# Minibinder design against a Roseibium ArsR/SmtB regulator

The target is a metalloregulator ArsR/SmtB family transcription factor from Roseibium.

Target sequence: MCSATTEGLVPSEDERLATVYRALAHPARLAILRRLRSEPGACCGDIVKCLPLAQSTVSQHLQALKDAGLLMCQVKGRCCHYRVNEAGLQFARAASADFLDEIRIVDATGSSDKAITAVEQPPVCCPEGADP

Starting binder: SNRMLAYIEEMRGLIAELREIMRPEDEELYNNIQEYLDLLREEVRELARRAGSEADFQRALEEFYEDDRFNQDMVRDQLREDIARIRAQQ

Structure prediction before any mutation:
């Protein structure tokens, strides 16, 4: 879909991927994700015990990860019980792989030609009739 | 206006909104949020019982809000997301 005039109204896949990268760009947040993968349903207090960080700092990390769609929580009792959001992880994995594969330099001549051939078909979102 | 009391009123409004749209499969969510708010309100009452003055109580309430012991912002944001999801399924 090529829609230059409406790109600012709907977040692009690149904007969503960049949000994921910003959330992952902190070692404490990577550690939190690893902990929650192995111990799903932990509360913030449980995570604080595992890190040399104040609870408010851990809460900020958890919020950043949740805002990026990498965590979810279920409220029960006095706290949120956090777990990894599998749908968010699938997006992050697929979008990152697609992006890195797209920009990678392919040293095999045939592979590069296949990618170029797929792109060389006229893009549907940019018809040839458009005035330059 | 006290931030913790404003939060409690906002949560009551969101819970009422959930009640209006919820389906039987959403009953556990509703009960969990009700229990959360009941526990939060009991902590506020305990702060009032322990305070030696109104000034002490207001200070304790502010500290309680800032400490985020009940993950207040996260719980509210999660409830808003749940409500939006349920509405989208209508």
């Amino acid at each position: 879909m090529c829609s230059a005039t409406t790109e600012g109204l709907v977040p692009s896949e690149d904007e969503r991927l960049a949000t994921v990268y910003r959330a992952l760009a902190h070692p404490a947040r990577l550690a939190i994700l690893r902990r929650l993968r192995s111990e799903p349903g932990a509360c913030c207090g449980d995570i604080v015990k595992c890190l040399p960080l104040a609870q408010s700092t851990v809460s900020q990390h958890l919020q950043a990860l949740k805002d990026a769609g990498l965590l979810m929580c279920q409220v029960k009792g006095r706290c949120c019980h956090y777990r990894v959001n599998e749908a968010g992880l699938q997006f992050a994995r697929a979008a990152s792989a697609d992006f890195l594969d797209e920009i990678r330099i392919v040293d095999a001549t045939g592979s590069s030609d296949k990618a170029i051939t797929a792109v060389e078909q006229p893009p549907v979102c940019c018809p040839e009739g458009a005035d330059p | 206006s006290n931030r913790m009391l404003a939060y409690i009123e906002e949560m009551r409004g969101l819970i009422a909104e959930l009640r209006e749209i919820m389906r039987p499969e959403d009953e556990e969510l509703y009960n969990n949020i009700q229990e959360y708010l009941d526990l939060l309100r009991e902590e506020v009452r305990e702060l009032a019982r322990r305070a030696g003055s109104e000034a002490d109580f207001q200070r304790a309430l502010e500290e309680f809000y800032e400490d985020d012991r009940f993950n207040q912002d996260m719980v509210r944001d999660q409830l808003r997301e749940d409500i939006a999801r349920i509405r989208a399924q209508q």

All structures and outcomes below were predicted by a model, not measured in experiments.

## Round 1

The starting binder, as the first reference, received L to S at position 39 and Q to L at 78. L39 had packed on target G77 and R78, and Q78 on target K66 and C73. The variant was predicted to bind far more weakly. No reliable pose emerged; lost leucine packing or the missing amide may have contributed.

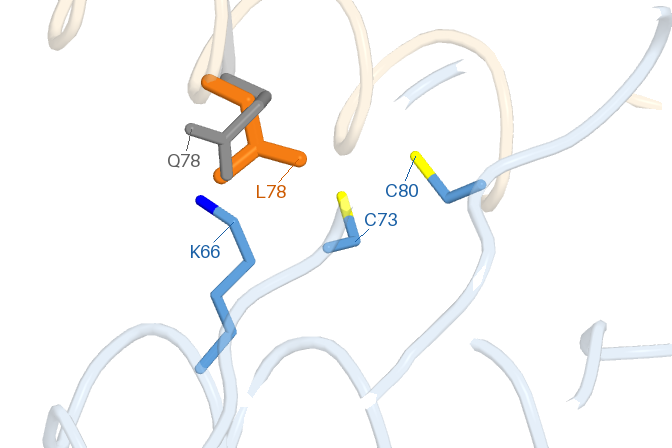
Q to L at binder position 78 (old side chain gray, new orange), overlaid on the reference pose by target K66, C73 and C80 (blue). Dashes in these pictures mark polar contacts in a single prediction; the description keeps to bonds found in a majority of the models.

## Round 2

The mutations were E to M at position 28, Y to E at 36, R to I at 69 and E to K at 81. Y36 had packed on target V75 and R78, and E81 had paired with target K66; the others were peripheral. Modelled binding weakened sharply, leaving the pose uncertain. Removing the ring and placing positive charge near target K66 were both plausible causes.

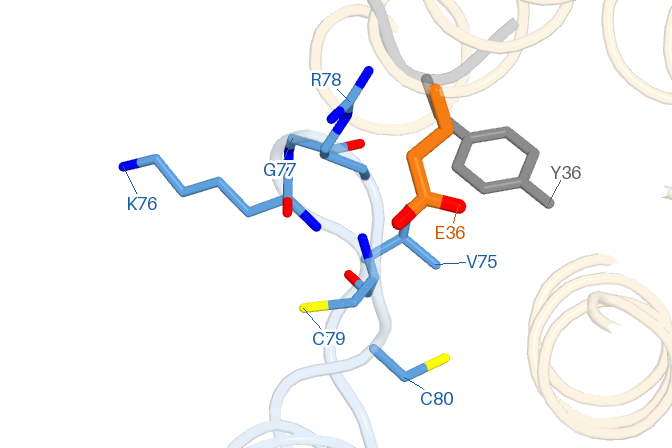
Y to E at binder position 36, overlaid on the reference pose by target V75 through C80.

## Round 3

M to A at position 22 changed a loop residue with no lasting target contact. It appeared beneficial to predicted binding and entered the reference. A22 also stayed off the target, but binder L40 and D68 gained contact with target R78, binder F70 moved from target R78 to S59, and binder N71 lost its hydrogen bond to target Y82. The benefit was presumably indirect.

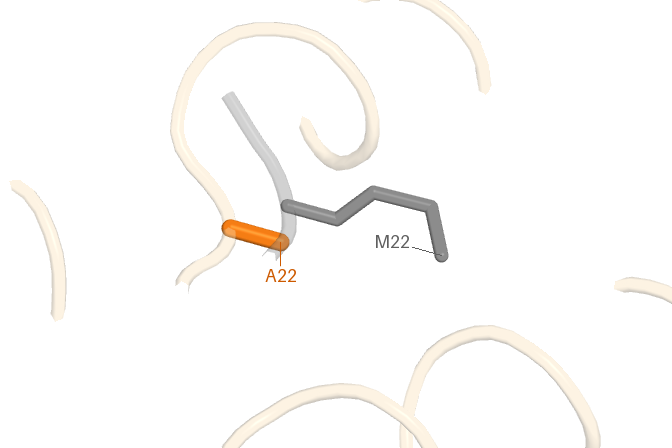
M to A at binder position 22, with no target residue close enough to draw.

## Round 4

This round combined V to A at position 75 with D to E at 77. Binder V75 had packed on target V75 and C80, while D77 grazed target Q63 and K66. Predicted binding fell far below the reference, without a dependable pose. Alanine may have been too small to cover the target strands.

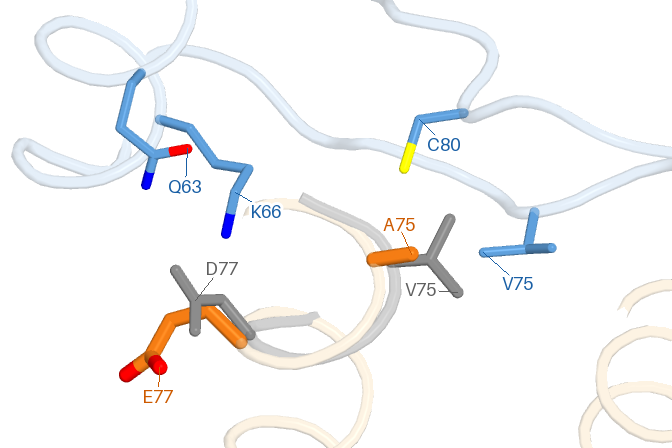
V to A at binder position 75 and D to E at 77, overlaid on the reference pose by target Q63, K66, V75 and C80.

## Round 5

The mutations were I to Y at position 33, E to D at 43, F to I at 70 and V to N at 75. The old residues had touched target V75, R78, S59, and V75 with C80, respectively. Modelled binding strengthened, and this became the reference.

Binder Y33 still packed on target V75, D43 kept the salt bridge to target R78, and I70 settled on target Q55 and S56. Binder N75 packed on target V75 and hydrogen-bonded to the backbone of target R78 and C80. An amide suits exposed backbone, which valine's side chain cannot hydrogen-bond, but no mutation could be credited alone.

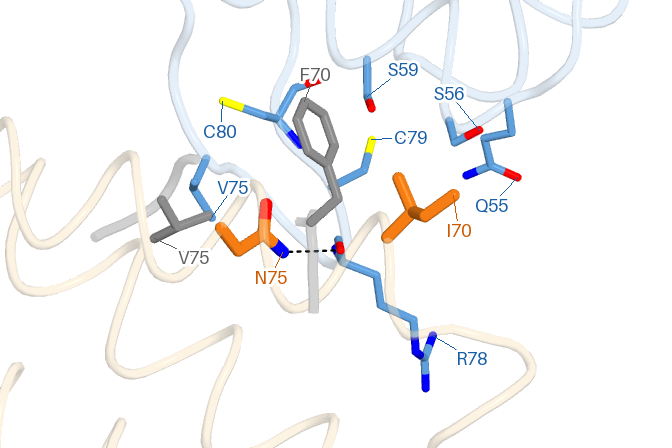
F to I at binder position 70 and V to N at 75, with target Q55, S56, S59, V75, R78 and C80.

## Round 6

N to Q at position 32 accompanied N to G at 71. N32 and N71 had hydrogen-bonded to the backbone of target V75 and R78, respectively, and N71 also packed on target C79. The pair appeared highly detrimental to predicted binding, and no clear pose formed. Glycine lacks the amide and can loosen a helix, while glutamine may have overreached.

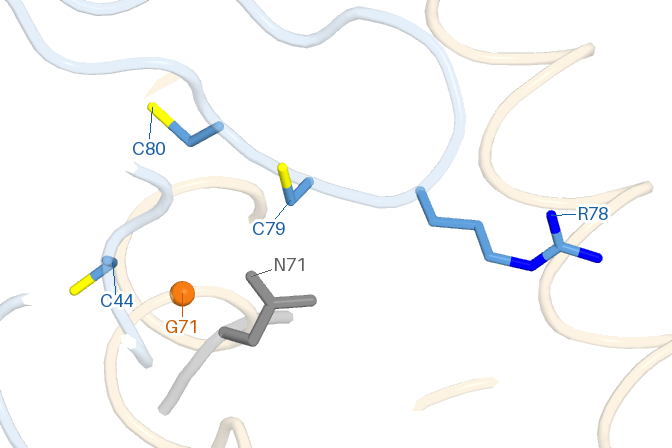
N to G at binder position 71, with target C44, R78, C79 and C80.

## Round 7

This round made Y to K at position 36, M to I at 74, N to W at 75 and E to R at 81. Y36 had covered target R78, M74 had touched target C44, S59 and Y82, N75 had held the target backbone, and E81 had engaged target Q63 and K66. Binding was predicted to be much weaker, with no trustworthy pose. Charge repulsion from target R78 and K66, or tryptophan's bulk, could have been responsible.

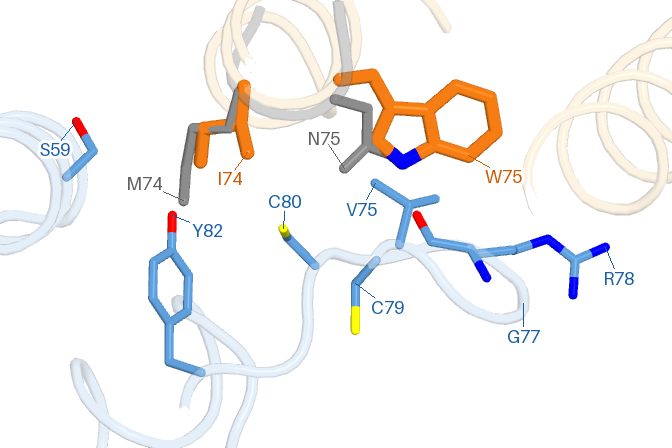
M to I at binder position 74 and N to W at 75, overlaid on the reference pose by target S59, V75, R78, C80 and Y82.

## Round 8

The mutations were E to H at position 28, L to A at 39, N to T at 71 and N to L at 75. E28 had brushed target Q74, L39 had covered target G77 and R78, and both asparagines had bonded to target backbone. Modelled binding dropped steeply and the pose was unresolved. Losing both amides and the leucine probably loosened the hold around target R78.

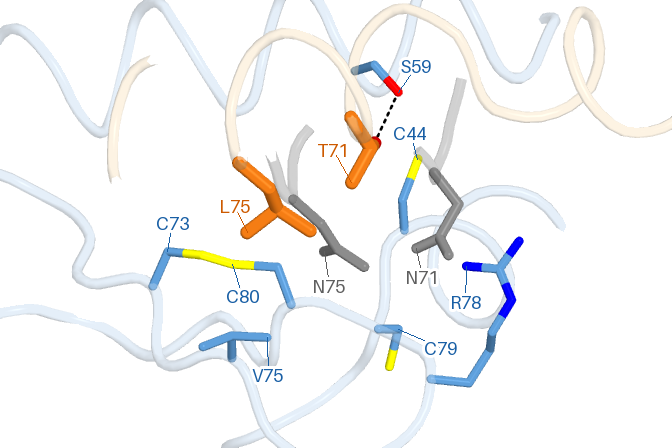
N to L at binder position 75 and N to T at 71, with target C44, V75, R78, C79 and C80.

## Round 9

This variant carried E to Q at position 35, Y to M at 36, N to M at 75 and E to Y at 81. E35 had skimmed target G77, Y36 and N75 had met target R78, and E81 had paired with target K66. The set appeared very damaging to predicted binding. No credible pose remained, perhaps because ring packing, backbone bonds and a salt bridge were removed together.

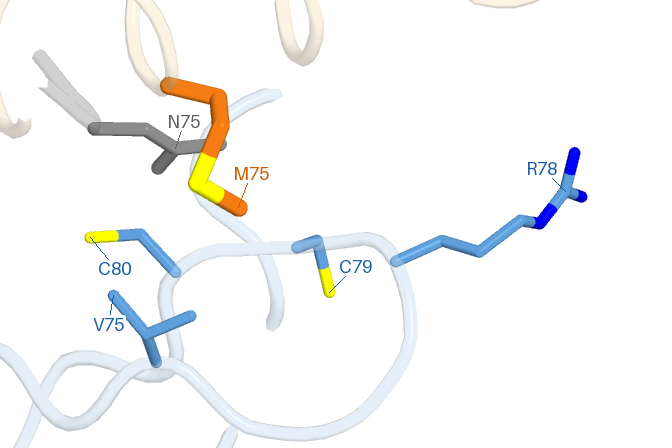
N to M at binder position 75, with target V75, R78, C79 and C80.

## Round 10

The mutations were E to H at position 35, D to N at 43, M to H at 74 and N to R at 75. E35 had lain by target G77, D43 and N75 had engaged target R78, and M74 had packed on target C44, S59 and Y82. Predicted binding was far weaker, with no settled pose. Removing an acid and adding a base near target R78 may have been unfavorable.

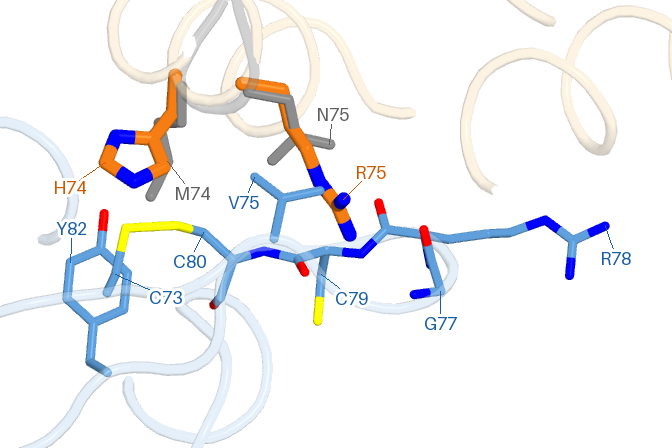
N to R at binder position 75 and M to H at 74, overlaid on the reference pose by target V75, R78, C80 and Y82.

## Round 11

R to Q at position 69 was paired with M to I at 74. R69 had no persistent contact, while M74 lay on target C44, S59 and Y82. Modelled binding strengthened, and both mutations joined the reference. Binder I74 packed on target C44 and C80, and Q69 stayed clear. Compact isoleucine may have fitted the cysteines better, though removing a positive charge could also have helped. Round 7 had included the same isoleucine, showing how companion mutations can obscure a useful candidate.

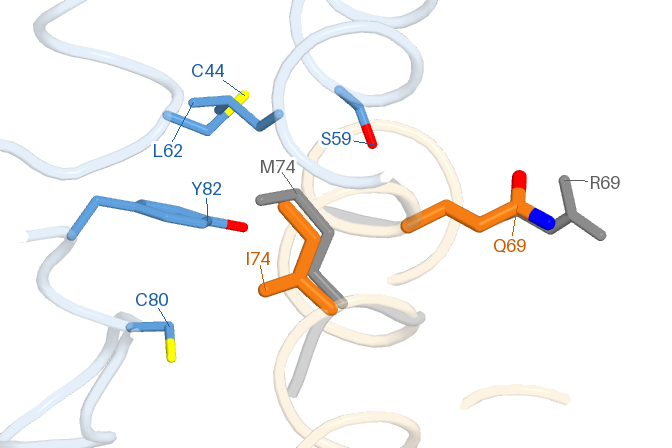
M to I at binder position 74 and R to Q at 69, with target C44, S59, C80 and Y82.

## Round 12

E to M at position 35 came with N to D at 71. E35 had grazed target K76 and G77, and N71 had bonded to target R78's backbone and packed on target C79. The pair appeared detrimental to predicted binding. M35 made no steady contact, and D71 only brushed target C44, R78 and C79. Aspartate's side chain cannot donate a hydrogen bond, which may explain the lost backbone link.

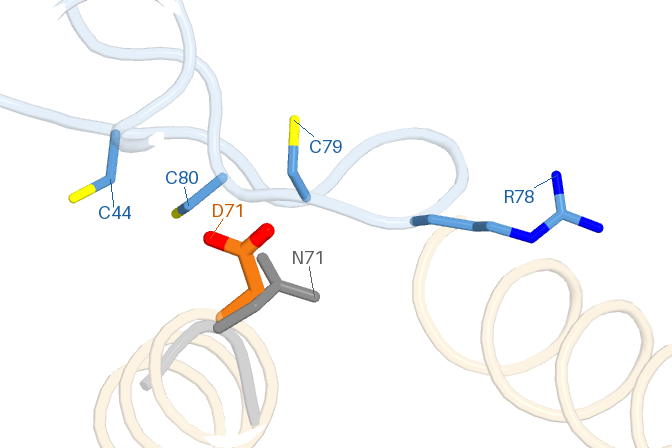
N to D at binder position 71, with target C44, R78, C79 and C80.

## Round 13

The mutations were E to D at position 35, I to L at 70, N to G at 75 and Q to N at 78. E35 had been peripheral, I70 had touched target Q55 and S56, N75 had held the target backbone, and Q78 had bonded to target K66 and packed on target C73, V75 and C80. Predicted binding was far weaker. L70 shifted to target C44, Q55 and V58, D35 and G75 lacked steady contacts, and N78 made only glancing ones. The shorter residues at 75 and 78 probably could not reach their partners.

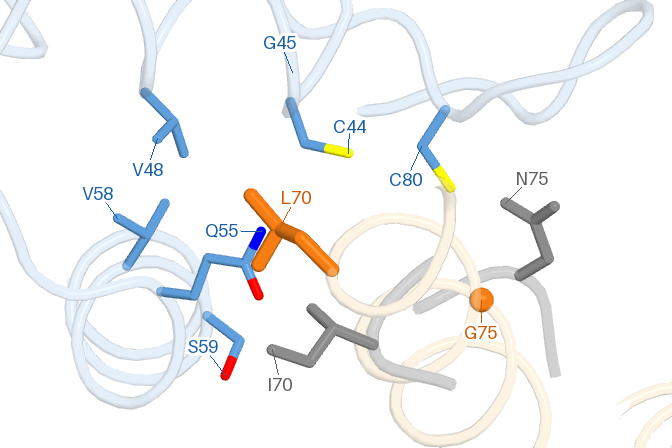
I to L at binder position 70 and N to G at 75, with target C44, Q55, V58 and C80.

## Round 14

I to F at position 74 replaced the residue packed on target C44 and C80. Modelled binding weakened greatly. F74 reached target C44, V48, Q55, S59 and L62 but left C80, and binder I70 lost target S56. Despite its wider contact, the ring seemingly disturbed the neighboring fit.

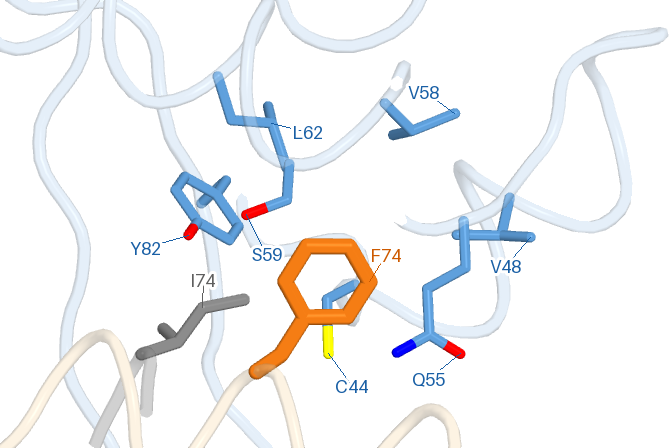
I to F at binder position 74, with target C44, V48, Q55, S59 and L62.

## Round 15

I to D at position 74 and N to V at 75 changed the residues on the target cysteines and backbone, respectively. They appeared strongly detrimental to predicted binding. D74 packed on target C80 and Y82 and hydrogen-bonded to the latter, but left C44. Binder V75 retained only its packing on target V75. The new bond probably could not offset a partly buried charge and the missing backbone bonds.

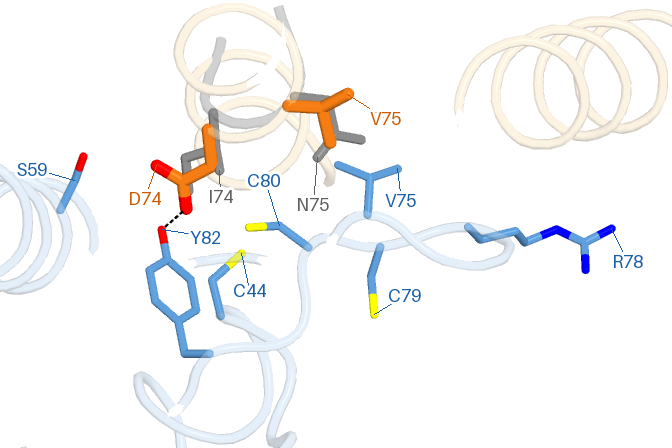
I to D at binder position 74 and N to V at 75, with target C44, V75, R78, C80 and Y82.

## Round 16

I to Y at position 74 again replaced the contact with target C44 and C80. Binding was predicted to be far weaker. Y74 packed on target C44, S59, L62 and Y82 and hydrogen-bonded to S59. However, it left target C80, binder I70 lost target S56, and binder N71 lost its backbone bond. As with phenylalanine, excess bulk was the likely cause.

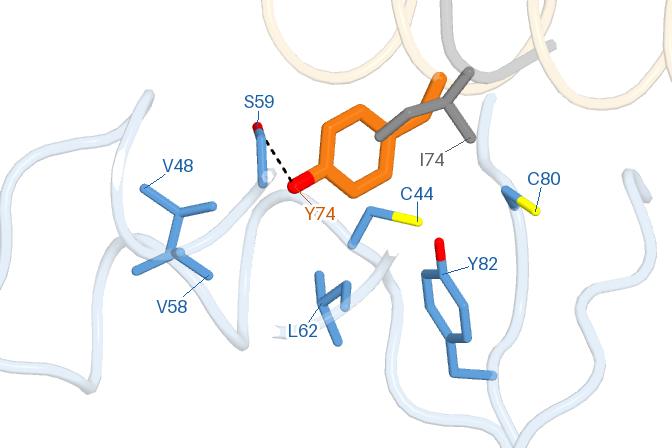
I to Y at binder position 74, with target C44, S59, L62, C80 and Y82.

## Round 17

The mutations were L to E at position 39, D to Y at 43, I to K at 70 and N to I at 75. L39, D43 and N75 had all engaged target R78, and I70 had rested on target Q55 and S56. Modelled binding weakened severely. E39 only grazed target G77 and R78, Y43 lost steady contact, K70 kept only target S56, and I75 packed on target V75 and C79 without hydrogen bonds. The weakened grip on target R78 was a likely cause.

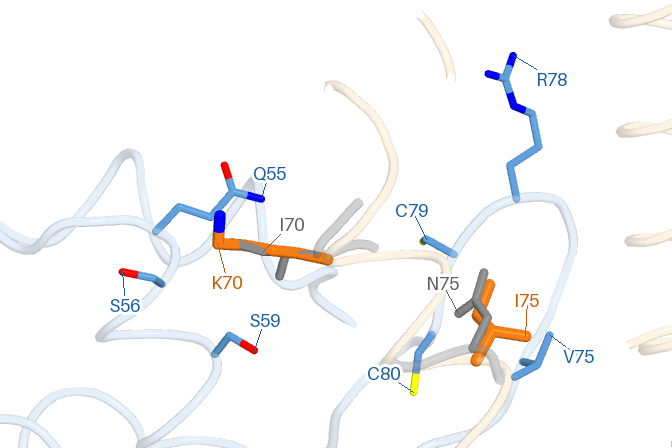
N to I at binder position 75 and I to K at 70, with target Q55, S56, V75, R78, C79 and C80.

## What the predictions favored

The best design came from round 11 and retained the mutations of rounds 3 and 5. It had a confidently modelled interface and was predicted to bind far better than the start.

Best binder: SNRMLAYIEEMRGLIAELREIARPEDEELYNNYQEYLDLLREDVRELARRAGSEADFQRALEEFYEDDQINQDINRDQLREDIARIRAQQ

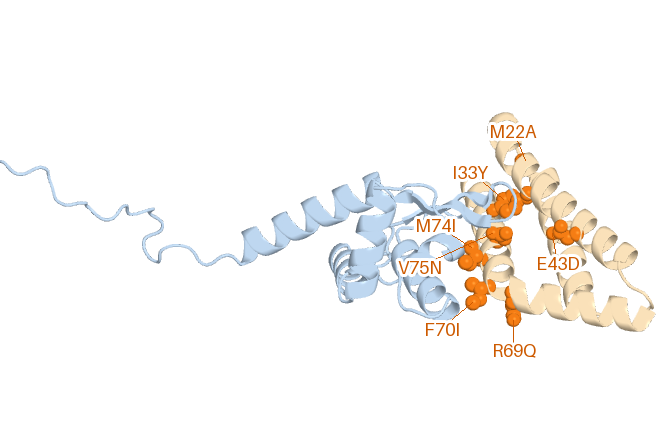
The final complex, with the target pale blue, the binder pale orange and side chains changed from the start as orange spheres.

The predictions favored surrounding the target's V75 to C80 hairpin with two binder helices. On the second helix, Y33, Y36 and L39 supplied aromatic and aliphatic packing, D43 paired with target R78, and N32 hydrogen-bonded to target K76. On the third, the amides of N71 and N75 met the target backbone, I70 covered target Q55 and S56, and I74 sat on target C44 and C80. Binder Q78 and E81 offered a long amide and an acid to target K66, although E81 also lay near the like charge of target D67.

The clearest thing to avoid was an aromatic ring at binder position 74, where both mutations were tested alone. Evidence from combined mutations was less specific, but argued against replacing either backbone-bonding asparagine, shrinking L39, losing the Y36 ring, or putting positive charge opposite target K66 and R78.